Editing a minibinder against GlnQ

Our target is the glutamine transport ATP-binding protein GlnQ, from Bacillota.

The target sequence: MNIEVLNIIKQYGNRVVLNIDKFNFKQAGIYIILGLNGSGKSTFLECIAGVNRVNSGSIKYDDEGFEDAKDKISMLLQKPYIFNTSVKENIIKGLLFKEKRWEELLQKYSFYIKDFDMEKLMDKNAKTLSGGEKAKTALLRVAMLETKITLLDEPTASMDLESTLVAEKLIKSMCLNGRIVIMITHDLYQAKRIADYVLYMDKGKIIEYGDKVQFFTNPSNEKLKMWLNADCIK

The starting binder, a 75-residue minibinder: SVEEKLQKALDNYLSELEELRKQFDSIRELYFDTGEIDEQEFEERMNRTSFYLNEVNQFLANTQRGIIEDWLESQ

This is the structural model for those sequences.
């Protein structure tokens, strides 16, 4: 799957929030988007997801527009919607039942459900869950859609460290077989653990990008170098 | 019964719609009445709430489909 971003502008009145000349998500894997609040990260992800619309330019998905590609794309917003029904129903009823049965998918993902300590919660009403438990439910739901493109806005922010590590294993599984995961996080250590590629955004632009090794060991942008040195000293 | 299951699904759907309606009303109030959010925040929250509405609609459709399929298999 190839996502091509060309000359996109997103603005509100006179305020430009995105201004990206060109970028391609060509390789399968996990792309981590880093940057400060207000850098345009969530707006960019939401434009790729079709939740928001650019004012000009284009986003193509294997040379198709969004309407032709939308069944290949899934999105986990920062505050996911939780349905007023059981945890199990939340995980399975958001699925497209094309070629797959929900029983087979539950079995396939049973290890993650167990390691999240969610087995005993499956019959409980999901509205009663803690924020971290809701995040696990929503992440499992998105993972089980098994779309070619998965977009995750801070999917582990509400989780403790142990649960975050389980979620990272699940997220890594979501890019197998030529699939793409694009994920926003503020956690540099998480990015180091799971990224294949990293993008650094500032003021609506992609300032630097590369594979994980190049990005963290040999960045070229001075502002990025200073930011990485300050956080990585720990 | 199948009718009871379909009615429960519909009642849950209507409750979810009412929650989303309140979210739309709150967002409009914050922008038009109080001015607490700017144009960008208004549009982003409206778009995200619209995305949730689409998810609720799809969830109901899948639930109704599942109930009807289970009933047909039991005949």

Every structure and every change in binding here comes from computer prediction, and none is a laboratory measurement.

We begin with E16D + Y52T, and predicted affinity rises. On the binder's first helix, Asp16 keeps the hydrogen bonds Glu16 makes to the target's Tyr81 and Asn84 backbone, while adding contact with Phe83 and a salt bridge to Lys127. Binder Asn12 and Ser15 now hydrogen-bond to Asn84 too. On the second helix, Thr52 still touches the target's Tyr81 but gives up the tyrosine's contacts with Leu77 and Lys79. Smaller side chains may let the helices settle closer, though we cannot divide the credit. This becomes the parent, our best design so far.

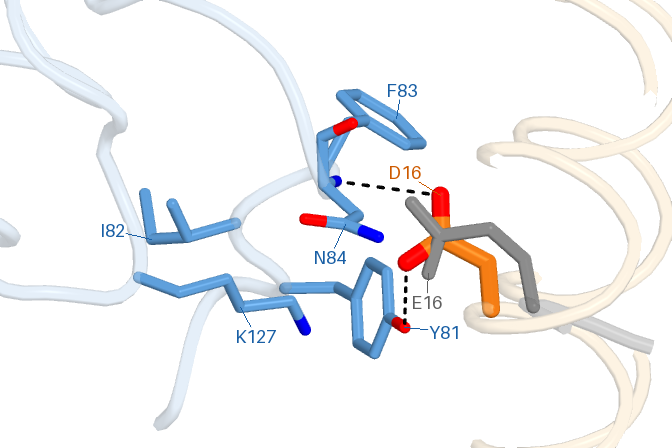
E16D beside the target's Tyr81, Asn84 and Lys127, with the old side chain in gray, the new in orange and target residues in blue. The close-ups each come from a single predicted structure, whose polar contacts are dashed; a bond that most other predictions lack is treated as absent in the text.

Next comes D38F, which scores far below the parent. Asp38, in the binder's loop, forms a salt bridge with the target's Arg15. Phenylalanine finds no lasting partner, and binder Gln40 stops resting against that arginine. This spot apparently needs the negative charge, so we keep the aspartate.

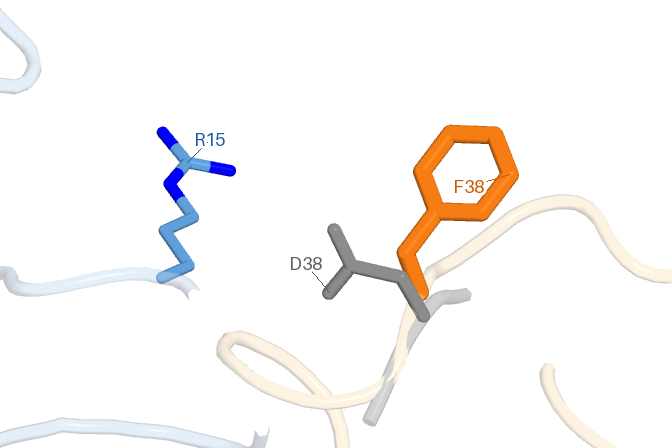
D38F near the target's Arg15.

With D16E + L20Q + R65Q, the binder is expected to be much weaker. The edits alter two residues that meet the target's Tyr81, Asp16 and Leu20, along with Arg65, which lies against its Phe97. The variant cannot be placed reliably on the target, so we have no new contacts to interpret, and the parent stays.

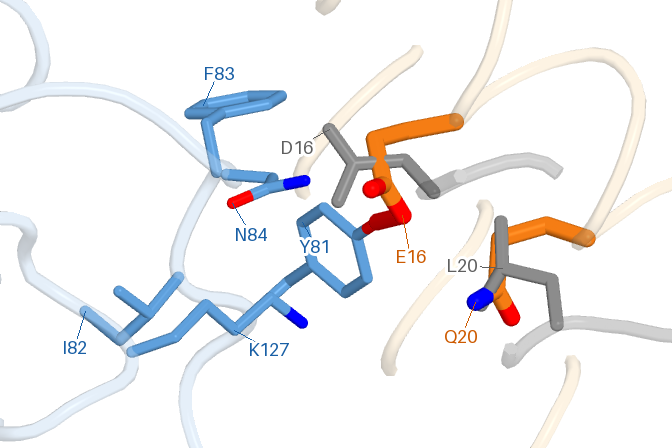
D16E and L20Q around the target's Tyr81, Phe83 and Lys127.

Now take E44Y. The calculation strongly disfavors it. On the second helix, Glu44 hydrogen-bonds to the target's Thr43, whereas tyrosine bonds to and leans on its Glu46. Binder Asp38 also loses its salt bridge to Arg15, and more distant contacts with the target's Phe83 and Glu89 go. The bulky ring may buy one hydrogen bond at the cost of the wider fit, and we set it aside.

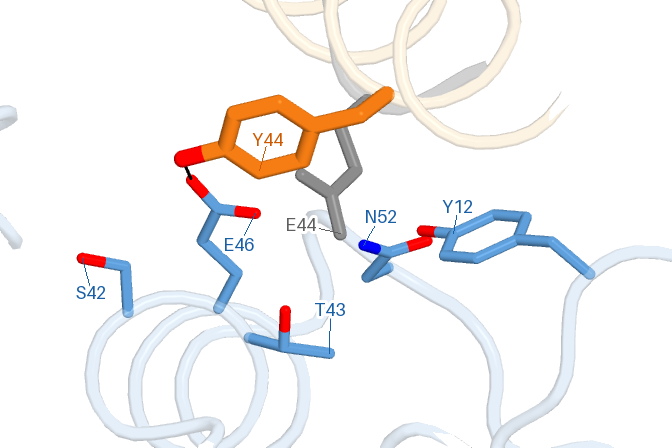
E44Y near the target's Thr43 and Glu46.

For N12D + F51L + N62E, predicted affinity falls sharply. In the parent, Asn12 hydrogen-bonds to the backbone of the target's Asn84, Phe51 covers its Val51 and Leu77, and Asn62 bonds to its Lys93 backbone. A carboxylate cannot donate a hydrogen bond as an amide can, and leucine covers less surface than phenylalanine. Either could matter, but the variant has no dependable placement to check, and it is dropped.

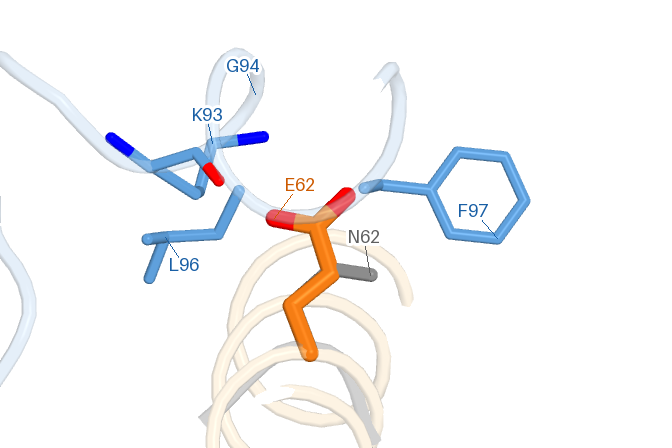
N62E near the target's Lys93, Leu96 and Phe97, with the variant laid onto the parent's pose.

The following step, S15G + E43S + F51L, lands far below the parent's score. It removes the hydroxyl that bonds to the target's Asn84, shortens the side chain lying on its Tyr12, and shrinks the one over its Val51 and Leu77. Again no trustworthy complex emerges, and we keep the parent. F51L appears in both of these steps, which makes it a suspect without isolating it.

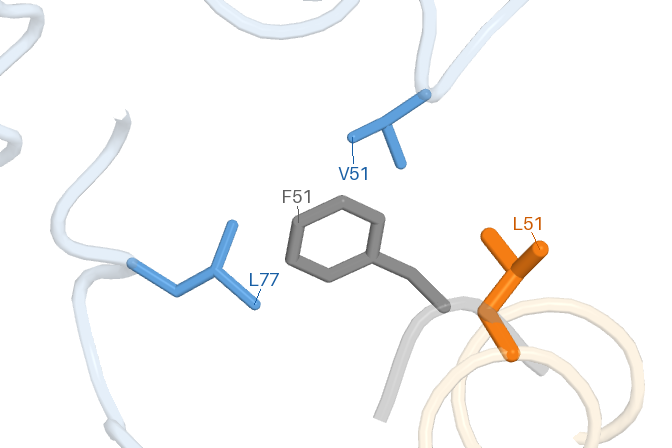
F51L beside the target's Val51 and Leu77.

Then we have D16N + L20Y + E43D, expected to be a far weaker binder. Asparagine lacks the charge that pairs Asp16 with the target's Lys127, tyrosine adds bulk where Leu20 meets its Tyr81, and aspartate shortens the reach toward its Tyr12. How this variant would sit is uncertain, so these remain possible explanations. None of the edits is kept.

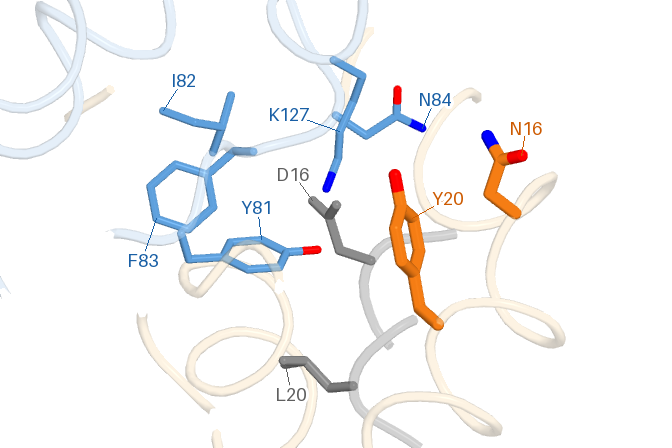
D16N and L20Y near the target's Tyr81 and Lys127, with the variant laid onto the parent's pose.

N47M + T52I + V56P, all on the second helix, is heavily disfavored by the calculation. Met47 only grazes the target's Val51 and Asn52, losing the hydrogen bond Asn47 makes to the latter. Ile52 meets the target's Tyr81 as threonine does, but Pro56 loses valine's hold on Tyr81 and Phe83. Proline tends to distort helices, which might explain why binder Glu55 and Phe59 also lose contacts. The parent stands.

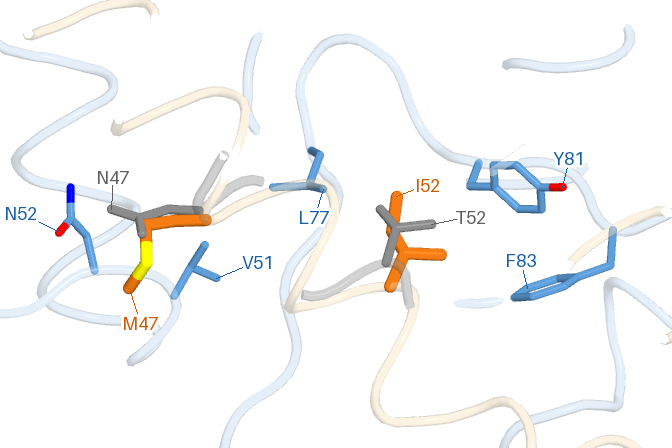
T52I and N47M among the target's Val51, Asn52 and Tyr81.

Turning to L60Y, we see predicted affinity rise. Leu60, on the second helix, has no persistent target contact, and tyrosine only brushes the target's Phe83 and Asn84. Elsewhere, binder Glu44 gains a hydrogen bond to the target's Tyr12 and binder Phe51 reaches its Met75, while some contacts with its Arg15, Phe83 and Phe97 fade. The ring's own contacts hardly explain the gain, which may reflect a small resettling. This is our new parent.

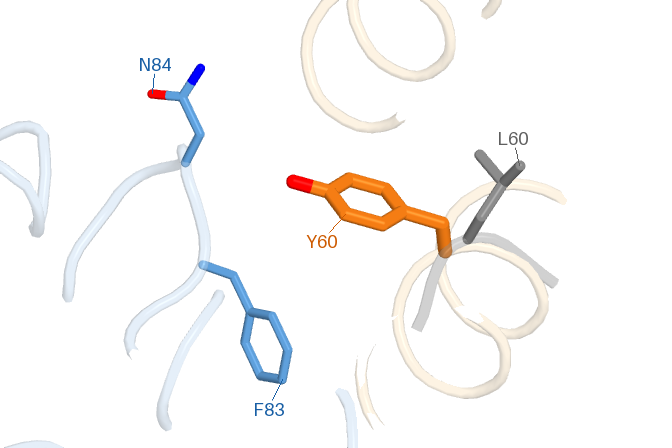
L60Y near the target's Phe83 and Asn84.

With R21K, predicted affinity is essentially unchanged. Neither arginine nor lysine at this first-helix position stays in touch with the target, and the charge is conserved. We retain Arg21.

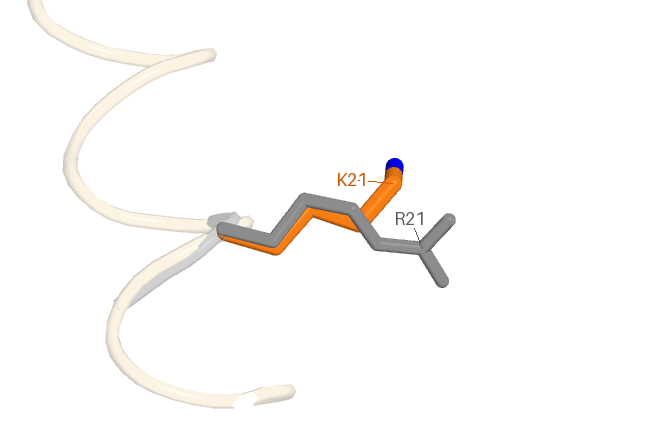
R21K, with no target residue close enough to draw.

Next is N12Q + S50I + T63M, and it scores above the parent. Gln12 preserves the hydrogen bond to the target's Asn84 backbone, and position 50 stays off the interface. On the second helix, Thr63 scarcely reaches the target's Lys93, whereas Met63 rests on its Thr85 and Glu89, and binder Tyr60 now meets Thr85 too. The long, flexible methionine plausibly fills space there, though it is not tested alone. All three edits go forward into the new parent.

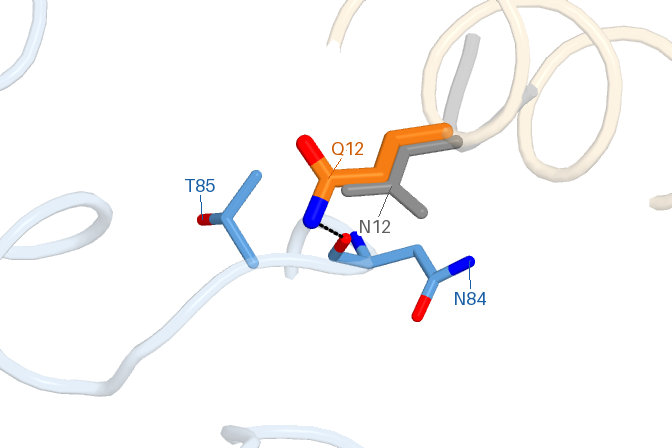
N12Q beside the target's Asn84 and Thr85.

Now E43D returns by itself and scores about level with the parent. Glu43 lies against the target's Tyr12, and aspartate adds a hydrogen bond to it and a salt bridge to its Lys10. Binder Glu44, however, loses its own bond to that tyrosine, so the changes may cancel. This also hints that E43D is not the main trouble in its earlier combination. We stay with Glu43.

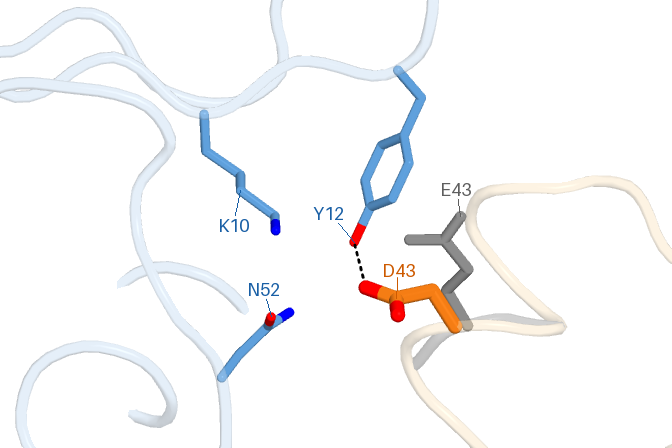
E43D near the target's Lys10 and Tyr12.

F51M + E55Q + N62F is expected to be a much weaker binder, and it takes a different pose. Met51 leaves the target's Met75 and Leu77, touching Glu46 and Asn52 alongside Val51. Gln55 bonds to the target's Met75 backbone, which Glu55 only skims. Phe62 keeps asparagine's contact with the target's Gly94 and adds Asp71 and Thr147. These contacts belong to a rearranged interface, so they say little about any single edit. The parent remains.

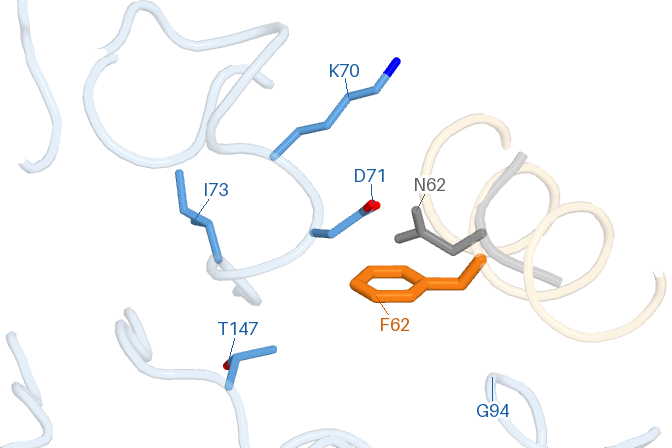
N62F near the target's Asp71, Gly94 and Thr147, with the old binder laid onto the new pose.

For D16E + N62F, predicted affinity falls a long way. Glu16 keeps the hydrogen bonds to the target's Tyr81 and Asn84 but loses the salt bridge to Lys127, while Phe62 exchanges the target's Gly94 for Phe97. Binder Gln12 no longer rests on Asn84, and binder Tyr60 and Met63 leave the target's Thr85. The longer acid may hold this region slightly apart. Neither edit is adopted.

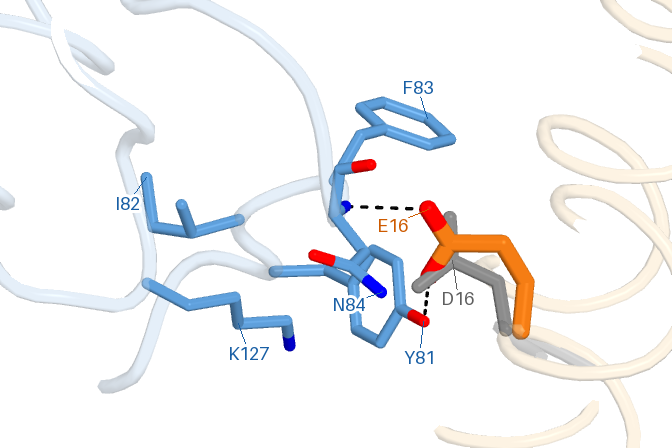
D16E beside the target's Tyr81, Asn84 and Lys127.

Moving to E69D, the calculation shows no real preference. Glu69, late in the second helix, sits near the target's Glu99, a like charge. The shorter aspartate withdraws from it without finding another partner. That repulsion seems to cost little, and Glu69 stays.

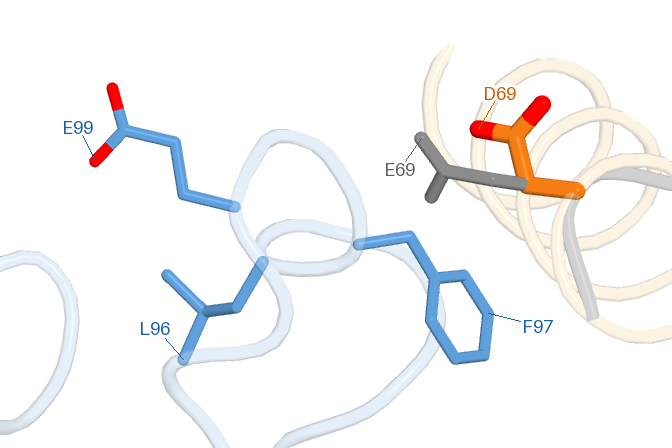
E69D near the target's Phe97 and Glu99.

Then comes D16E + R65L, scoring far below the parent. Leu65 lies on the target's Phe97 as arginine does. Glu16 again loses the salt bridge to the target's Lys127, and the same contacts with its Asn84 and Thr85 disappear. Seeing this pattern with two different companion edits points toward D16E as the cause. We keep the parent.

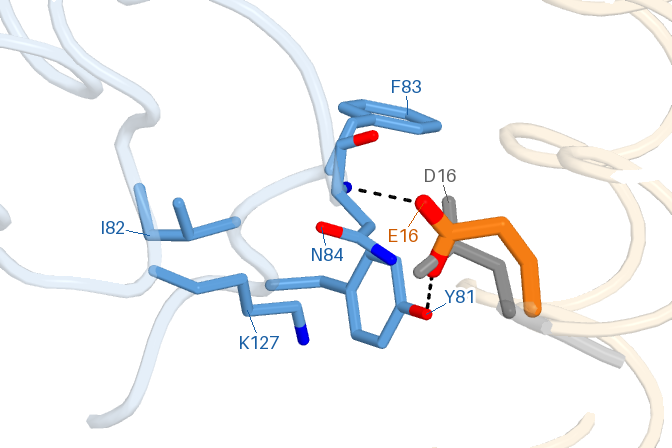
D16E among the target's Tyr81, Phe83, Asn84 and Lys127.

With L20Q + E55K + R65V, the binder is expected to be weaker. Gln20 retains only a glancing contact with the target's Tyr81, Lys55 remains marginal near its Phe83, and Val65 loses its Phe97. Binder Tyr60 also leaves the target's Thr85. Thinner packing against the aromatic rings is a reasonable explanation, and the edits are discarded.

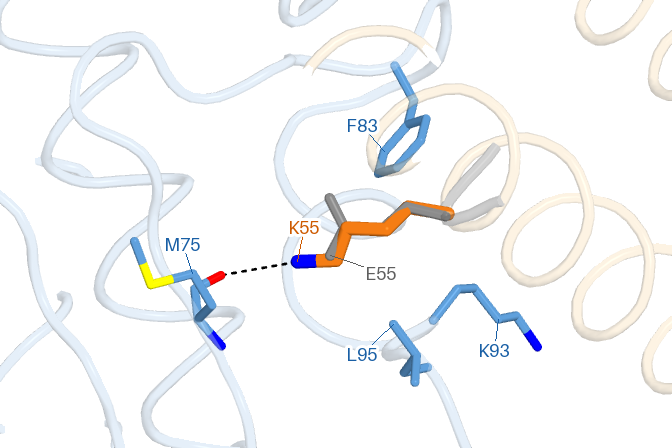
E55K near the target's Met75, Phe83 and Lys93.

Now consider S15Q + D16L + E19D, which the calculation disfavors by a wide margin. Gln15 loses serine's hydrogen bond to the target's Asn84. Asp16 and Glu19 each bond to the target's Tyr81 and pair with its Lys127, whereas Leu16 merely rests on that tyrosine and Asp19 hardly reaches it. The pose shifts, and binder Leu20, Phe59 and Tyr60 lose contacts too. Dismantling this polar network probably unseats the first helix, and the parent is retained.

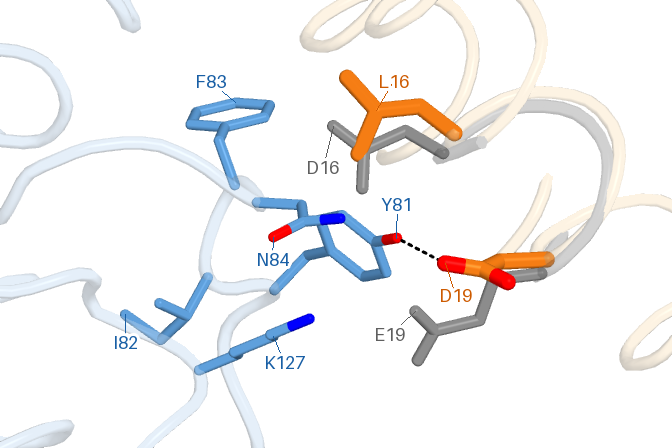
D16L and E19D around the target's Tyr81, Asn84 and Lys127.

The best design overall therefore carries N12Q + E16D + S50I + Y52T + L60Y + T63M. It scores far above the starting binder, and its interface is predicted with confidence.

Its sequence: SVEEKLQKALDQYLSDLEELRKQFDSIRELYFDTGEIDEQEFEERMNRTIFTLNEVNQFYANMQRGIIEDWLESQ

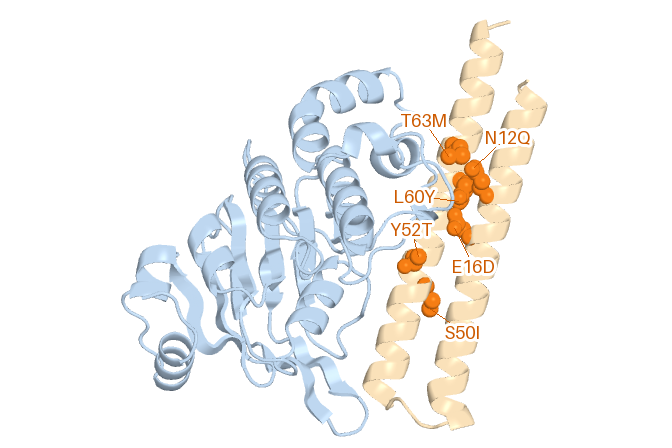
The whole final complex, with the target in pale blue, the binder in pale orange and side chains that differ from the start as orange spheres.

So what does GlnQ want from a binder? The predictions favor a polar first helix against the target loop from Tyr81 to Asn84. That means an amide at binder position 12, serine at 15, a short acid at 16 and glutamate at 19, with both acids reaching the target's Lys127. Binder Leu20, Thr52 and Val56 supply packing around the target's Tyr81.

Along the second helix, the predictions favor Phe51 over the target's Val51, Met75 and Leu77, and large side chains, Phe59, Tyr60 and Met63, around its Thr85. Binder Asn62 and Arg65 meet the target's Gly94 and Phe97. At the other end of the interface, binder Asp38 pairs with the target's Arg15, and binder Glu44 and Asn47 hydrogen-bond to its Thr43 and Asn52, respectively. Conservative edits at binder positions 21, 43 and 69 make little difference.

The clearest things to avoid, tested alone, are phenylalanine at binder position 38 and tyrosine at 44. With evidence only from combined edits, the predictions also argue against lengthening or neutralizing Asp16, replacing Phe51 or Leu20, and putting proline into the second helix.